# A nanobody against urease subunit beta

The starting design is a 124-residue nanobody modelled against urease subunit beta from Albidiferax ferrireducens.

Target: MIPGELFTDGPEHVLNPGRRAHTLAVVNASDRPIQVGSHYHFAETNGALGFDRAAAKGMRLNIASGSAVRLEPGQQRTVELVDYAGDRIVYGFRGLTQGAL

Starting design: EVQLLESGGGEVQPGGSLRLSCAASGFTLSNDDMSWYRQAPGKQREWVSTISRGGRIAYAESVKGRFTISRDNAKNTLYLQMSSLRAEDTAVYYCAKYPSSSDYDDEGFDGEYWGQGTLVTVKP

Backbone model:
Amino acid sequence: MIPGELFTDGPEHVLNPGRRAHTLAVVNASDRPIQVGSHYHFAETNGALGFDRAAAKGMRLNIASGSAVRLEPGQQRTVELVDYAGDRIVYGFRGLTQGAL
Amino acid sequence: EVQLLESGGGEVQPGGSLRLSCAASGFTLSNDDMSWYRQAPGKQREWVSTISRGGRIAYAESVKGRFTISRDNAKNTLYLQMSSLRAEDTAVYYCAKYPSSSDYDDEGFDGEYWGQGTLVTVKP
Repeated sequence: MIPGELFTDGPEHVLNPGRRAHTLAVVNASDRPIQVGSHYHFAETNGALGFDRAAAKGMRLNIASGSAVRLEPGQQRTVELVDYAGDRIVYGFRGLTQGAL
Repeated sequence: EVQLLESGGGEVQPGGSLRLSCAASGFTLSNDDMSWYRQAPGKQREWVSTISRGGRIAYAESVKGRFTISRDNAKNTLYLQMSSLRAEDTAVYYCAKYPSSSDYDDEGFDGEYWGQGTLVTVKP
């Protein structure tokens, strides 16, 4: 089963090997550390993080559950994002994607 | 109370320039991280640029080389100088302030403040 477009499709579960993933450059443009947890909707992260938020819609960090990425002030990191697996995992793509649709 | 008031928006031809201003009151602008965001109709609000309290500056790739963020601490005002404007720059532009707390967690950020926005229209 192929998920359709991430932000419009509501797909059936694809096991973890078939999840959409891509990398994104993120800069912490603030003077303060910022921490982003594994389950947080990446497009809604702290506004002091600079990145292409449209590209992060419907996605979270591809890291172990319960872990986090910490960005130090001024740090640029490349992070890997995965789509939320929708109903396929535990949390669907729940309409908590609150960007101006 | 904290207030942010954007101005300087308007209509401009492609390739034109505008300078946006964000007048801050109720806080000292240089004590906080300040950002510009924009939102085109039907799109998610998009990060444009940030100047940190310590003066670190970053830009979104889509505006790098065309936009310049700055501030005037004596006037408590944030600026965005926009040049080489394109149709895709049409949006409502907002300034935003973030609190001066030592760490941020990104799980429901309650302390940020936004202005009302100023409309920039780049006509074809």

All structures and changes in binding here come from computation rather than measurement. Numbering runs sequentially along each chain, not by an antibody scheme.

The binder's CDR2 loop sits over target Ala29, Ser30 and Asp31, with its Arg56 forming a salt bridge to the aspartate. CDR3 reaches target Arg32, Pro33, Tyr40 and Gly47. The framework also takes part, laying Trp47 against target Val27 and Gly50.

## 1. Positions 98 and 107

Do phenylalanine in place of Tyr98 and asparagine in place of Glu107 make the binder stick better?

No, predicted binding stays roughly where it was. Phe98, which lacks tyrosine's hydroxyl, keeps contact with target Gly47 but leaves Ala48. Asn107 rests against target Tyr40, which the glutamate only grazed. The pose shifts, and the backbone of binder Pro99 gains a hydrogen bond to target Asn46, so gains may offset losses. The starting design remains the current lead.

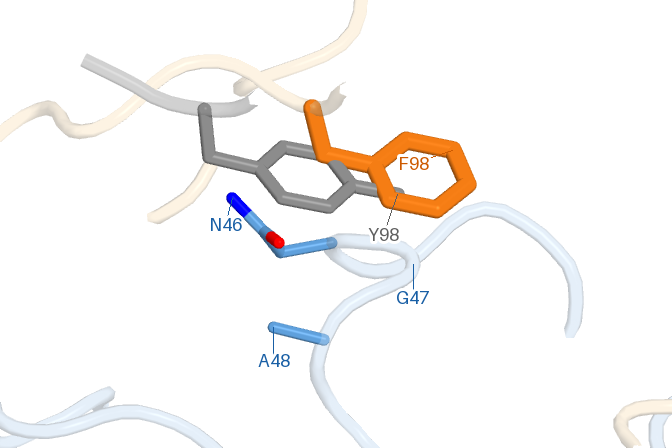
Phenylalanine in place of Tyr98 is shown with the old side chain gray, the new one orange, and target Asn46, Gly47 and Ala48 blue. Each close-up shows one of several predicted models, with close polar atoms joined by dashes; the text follows the consensus of the predictions, so the two can differ.

## 2. Positions 31, 33 and 54

How does the binder fare with glutamate in place of Asn31, threonine in place of Asp33 and arginine in place of Gly54?

It fares better in the prediction and becomes the current lead. Thr33 still touches target Ser30 but no longer puts a negative charge beside target Asp31. Arg54 keeps the glycine's backbone hydrogen bond to that aspartate and also lies against it, while binder Arg53 adds another backbone bond to it. Position 31 has no steady contact before or after. Less repulsion and a closer fit probably help, though no mutation can be credited alone.

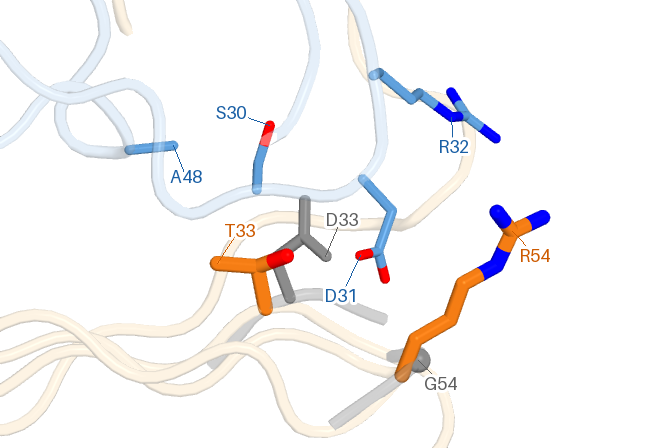
Threonine in place of Asp33 and arginine in place of Gly54 appear with target Ser30, Asp31 and Arg32.

## 3. Positions 33, 54 and 57

Is binding tighter or looser with aspartate in place of Thr33, glycine in place of Arg54 and threonine in place of Ile57?

Far looser, by prediction, so the current lead stays. No reliable pose emerges. The reversals restore the acid that sat near target Asp31 and remove the arginine that rested on it. Yet the starting design docks with both original residues, and binder Ile57 has no steady target contact, so contacts explain the drop only partly.

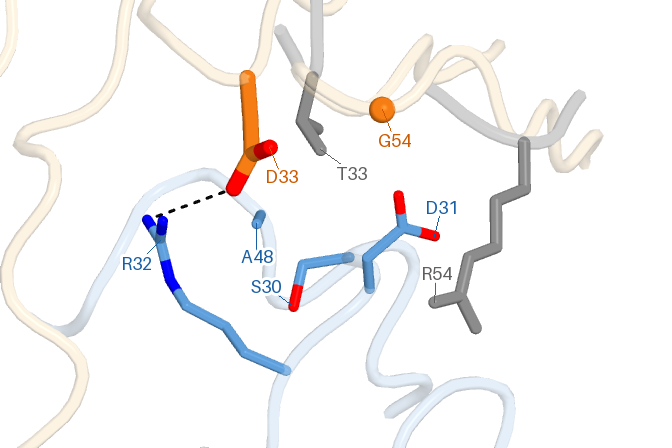
Aspartate in place of Thr33 and glycine in place of Arg54 appear with target Ser30, Asp31 and Arg32.

## 4. Positions 98 and 109

What do phenylalanine in place of Tyr98 and asparagine in place of Phe109 do to affinity?

They leave predicted affinity about unchanged and are not kept. Phe98 loses the tyrosine's hydrogen bond to the backbone of target Gly47. The smaller, polar Asn109 gives up the ring's contacts along target Glu44 to Gly47. The pose shifts and binder Pro99 again bonds to target Asn46, which may partly compensate.

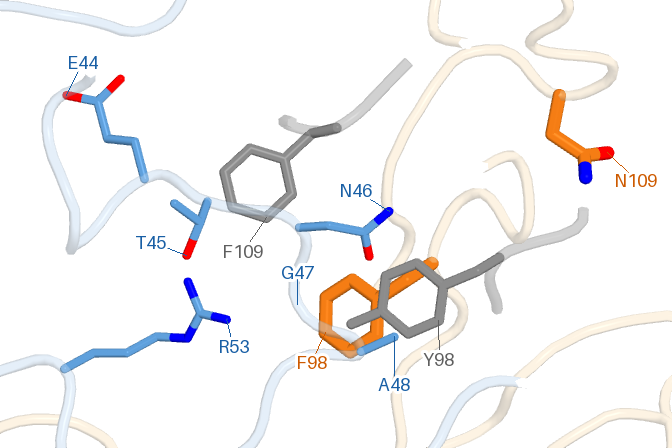
Phenylalanine in place of Tyr98 and asparagine in place of Phe109 appear with target Glu44 through Ala48.

## 5. Positions 50, 56 and 98

Does the binder stick better with tryptophan in place of Thr50, methionine in place of Arg56 and histidine in place of Tyr98?

No, predicted binding is far worse, and the current lead stands. The variant cannot be placed with confidence. Methionine cannot reproduce the salt bridge to target Asp31, tryptophan may crowd the spot where threonine meets target Ala29, and histidine may fall short of target Gly47. Any of these could contribute.

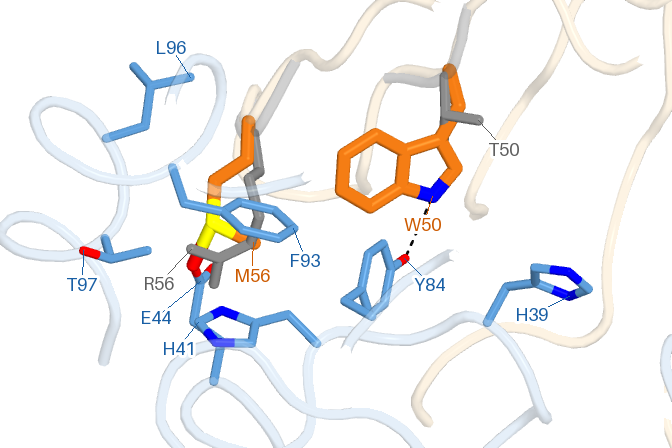
Methionine in place of Arg56 and tryptophan in place of Thr50 appear with target His39, His41 and Phe93, with the old binder laid onto the new pose.

## 6. Position 58

How does histidine in place of Ala58 fare against the current lead?

It is predicted to fare slightly better and is carried forward. Alanine touches only target Val27, whereas the larger ring also covers Ala29, a contact that binder Arg56 gives up. Farther away, binder Glu107 gains contact with target Val36 and a hydrogen bond to the backbone of target Gly37. Fuller coverage of a small nonpolar patch is a plausible reason for the gain.

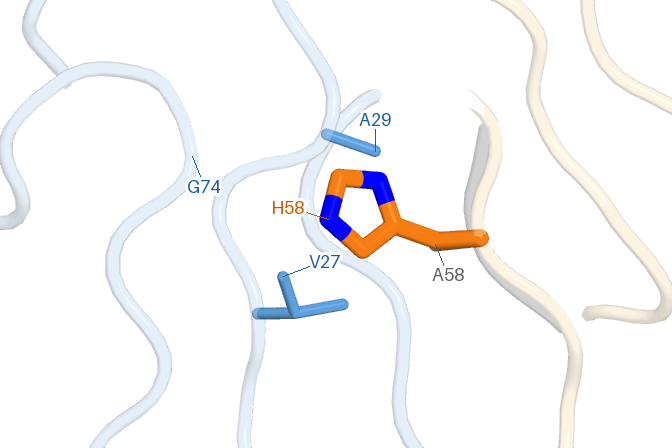
Histidine in place of Ala58 appears with target Val27, Ala29 and Gly74.

## 7. Position 58

Does phenylalanine in place of His58 give a tighter or a looser binder?

Neither: computed affinity roughly matches the current lead, which keeps histidine. Both rings lie against target Val27 and Ala29, suggesting that coverage matters more here than polarity. Elsewhere, binder Ser52 and Arg53 lose hydrogen bonds to target Asp31, although the arginine now rests against it.

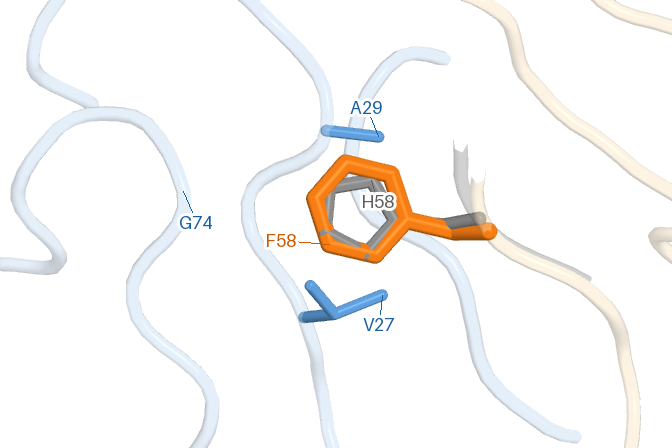
Phenylalanine in place of His58 appears with target Val27, Ala29 and Gly74.

## 8. Positions 105 and 106

What happens to affinity with tyrosine in place of Asp105 and isoleucine in place of Asp106?

Predicted affinity rises slightly, and both mutations join the current lead. The salt bridge from Asp105 to target Arg70 is lost. Tyr105 instead nestles against target Arg32, Ile34 and Asn46, and its backbone hydrogen-bonds to the backbones of target Pro33 and Gln35. Position 106 only brushes the target in either form. Broader packing and backbone pairing may outweigh the lost salt bridge, but neither mutation is tested alone.

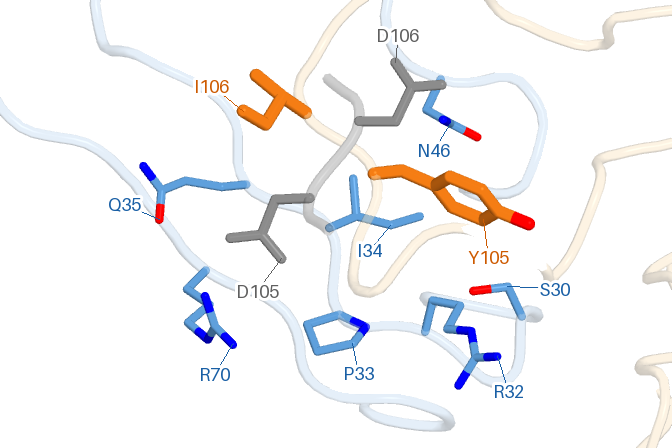
Tyrosine in place of Asp105 and isoleucine in place of Asp106 appear with target Arg32 through Gln35, Asn46 and Arg70.

## 9. Positions 58 and 110

Do phenylalanine in place of His58 and glycine in place of Asp110 make the binder stick better?

No, they make predicted binding far worse and are dropped. There is no trustworthy pose. Phenylalanine alone is tolerated in trial 7, so suspicion falls on the glycine or on the combination in this newer background. Asp110 only grazes target Asn46, so lost contact explains little. Glycine may instead make CDR3 too flexible.

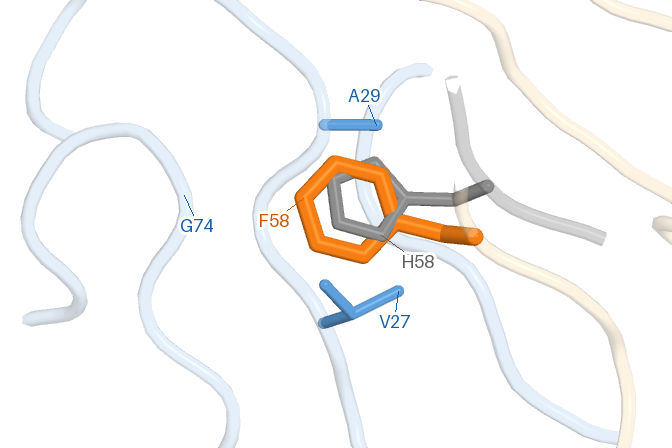
Phenylalanine in place of His58 appears with target Val27, Ala29 and Gly74.

## 10. Positions 52, 54 and 108

How does the binder fare with tyrosine in place of Ser52, lysine in place of Arg54 and threonine in place of Gly108?

It fares far worse in the prediction, leaving the current lead unchanged. Without a dependable pose, only the old contacts offer clues. Ser52 fits against target Ser30 and hydrogen-bonds to Asp31, where tyrosine may be too large. Lysine keeps the positive charge near that aspartate but changes its shape. Gly108 scarcely meets the target, though it may permit a turn that threonine resists.

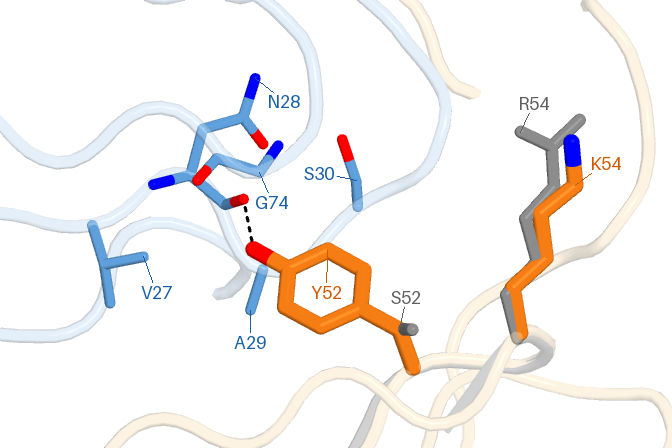
Tyrosine in place of Ser52 and lysine in place of Arg54 appear with target Val27 through Ser30, with the old binder laid onto the new pose.

## 11. Positions 50, 102 and 107

Is binding tighter or looser with valine in place of Thr50, tyrosine in place of Ser102 and tryptophan in place of Glu107?

It is predicted to be far looser, and none is kept. The pose is uncertain. In the current lead, Thr50 touches target Ala29, the Ser102 backbone bonds to target Arg32, and Glu107 bonds to the target backbone at Gln35 and Gly37. Large rings could disrupt this CDR3 fit, although losing the threonine's hydroxyl may also matter.

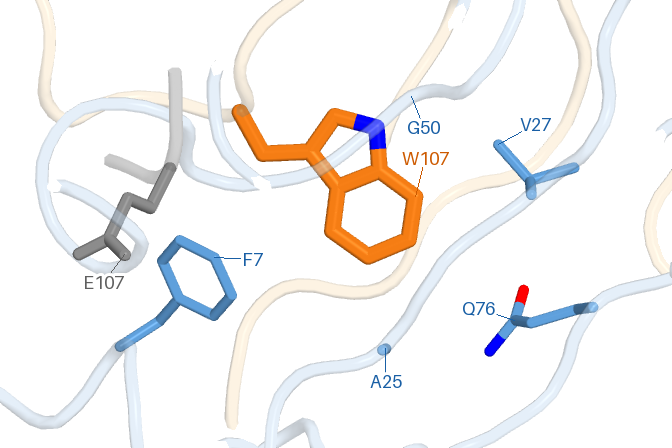
Tryptophan in place of Glu107 appears with target Phe7, Val27 and Gln76, with the old binder laid onto the new pose.

## 12. Positions 102, 108 and 110

What do aspartate in place of Ser102, tyrosine in place of Gly108 and phenylalanine in place of Asp110 do to affinity?

They lower predicted affinity sharply, so the current lead stays. No convincing pose is found. Ser102 bonds to target Arg32 through its backbone, and the other two residues make only glancing contact. These contacts do not explain the loss, which may reflect an altered loop shape.

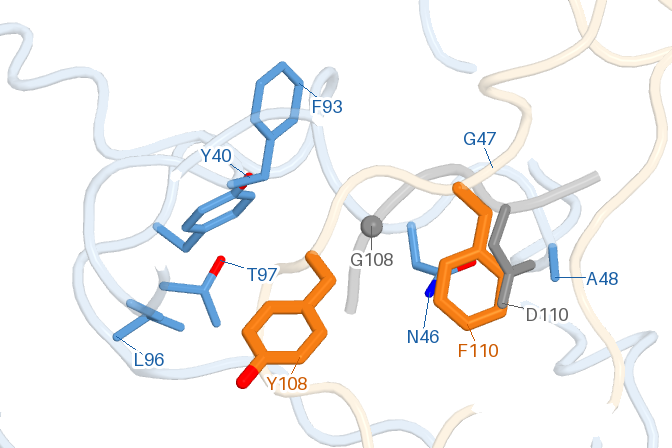
Tyrosine in place of Gly108 and phenylalanine in place of Asp110 appear with target Tyr40, Asn46 and Phe93.

## 13. Positions 52, 103 and 109

Does the binder stick better with tryptophan in place of Ser52 and tyrosine in place of both Asp103 and Phe109?

No, modelled binding is far worse, and the variant is set aside. Its placement is unreliable. As in trial 10, a bulky ring replaces the small serine beside target Asp31, again suggesting crowding. The other mutations may share the blame: Asp103 only skims the target, but Phe109 lies against target Glu44, Thr45 and Gly47.

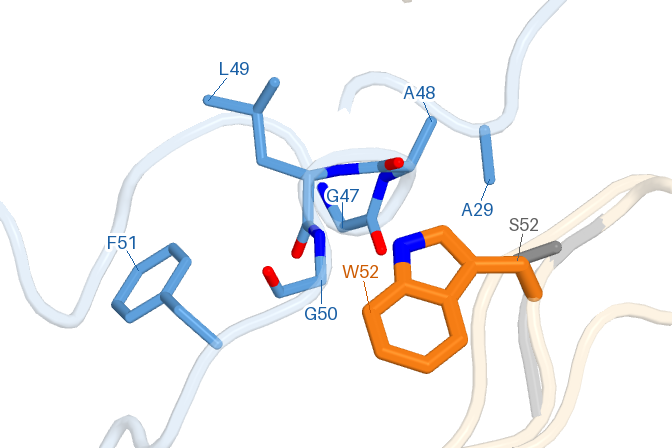
Tryptophan in place of Ser52 appears with target Ala29 and Gly47 through Phe51, with the old binder laid onto the new pose.

## 14. Positions 98 and 103

How does the binder fare with phenylalanine in place of Tyr98 and glutamate in place of Asp103?

It is predicted to fare worse, and the current lead holds. The longer Glu103 reaches a salt bridge with target Arg70, but Phe98 loses the hydrogen bond to target Gly47, and binder Ser102 loses its bond to target Arg32. New framework contacts with target Phe93 and Thr97 apparently do not compensate. Since the Phe98 variants in trials 1 and 4 come out about even, any cost of removing the hydroxyl seems to depend on context.

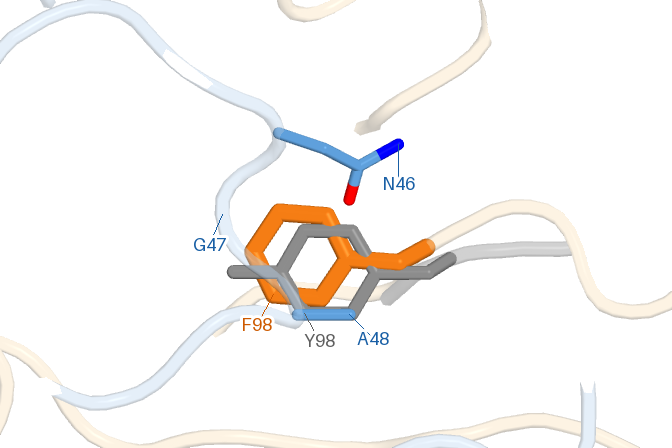
Phenylalanine in place of Tyr98 appears with target Asn46, Gly47 and Ala48, with the old binder laid onto the new pose.

## Which design comes out best?

The trial 8 design does, carrying Glu31, Thr33, Arg54, His58, Tyr105 and Ile106. Its predicted binding is far better than the starting design's, with moderate confidence in the modelled interface.

Final design: EVQLLESGGGEVQPGGSLRLSCAASGFTLSEDTMSWYRQAPGKQREWVSTISRRGRIHYAESVKGRFTISRDNAKNTLYLQMSSLRAEDTAVYYCAKYPSSSDYYIEGFDGEYWGQGTLVTVKP

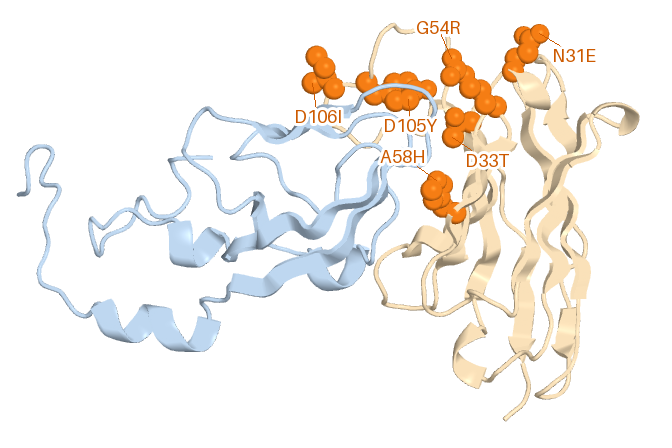
The final complex shows the target in pale blue, the binder in pale orange and the side chains that differ from the start as orange spheres.

## What does this target want from a binder?

Around target Asp31, the predictions favor hydrogen bonds and positive charge: neutral Thr33, small polar Ser52, and arginines at binder positions 54 and 56. Over target Val27 and Ala29, they slightly favor a ring at position 58, alongside the binder's Trp47 and compact Thr50.

In CDR3, they favor backbone pairing with target Pro33 and Gln35 through binder Tyr105 and Glu107. The binder's aromatic Tyr37, Tyr98 and Phe109 cover the area around target Gly47, although one variant replaces the last two at little predicted cost.

The predictions argue against an acid at binder position 33, bulky rings at 50, 52 or 107, and replacing Arg56, Ser102, Gly108 or Asp110. These warnings all come from combined mutations, so each marks a risk rather than an isolated cause.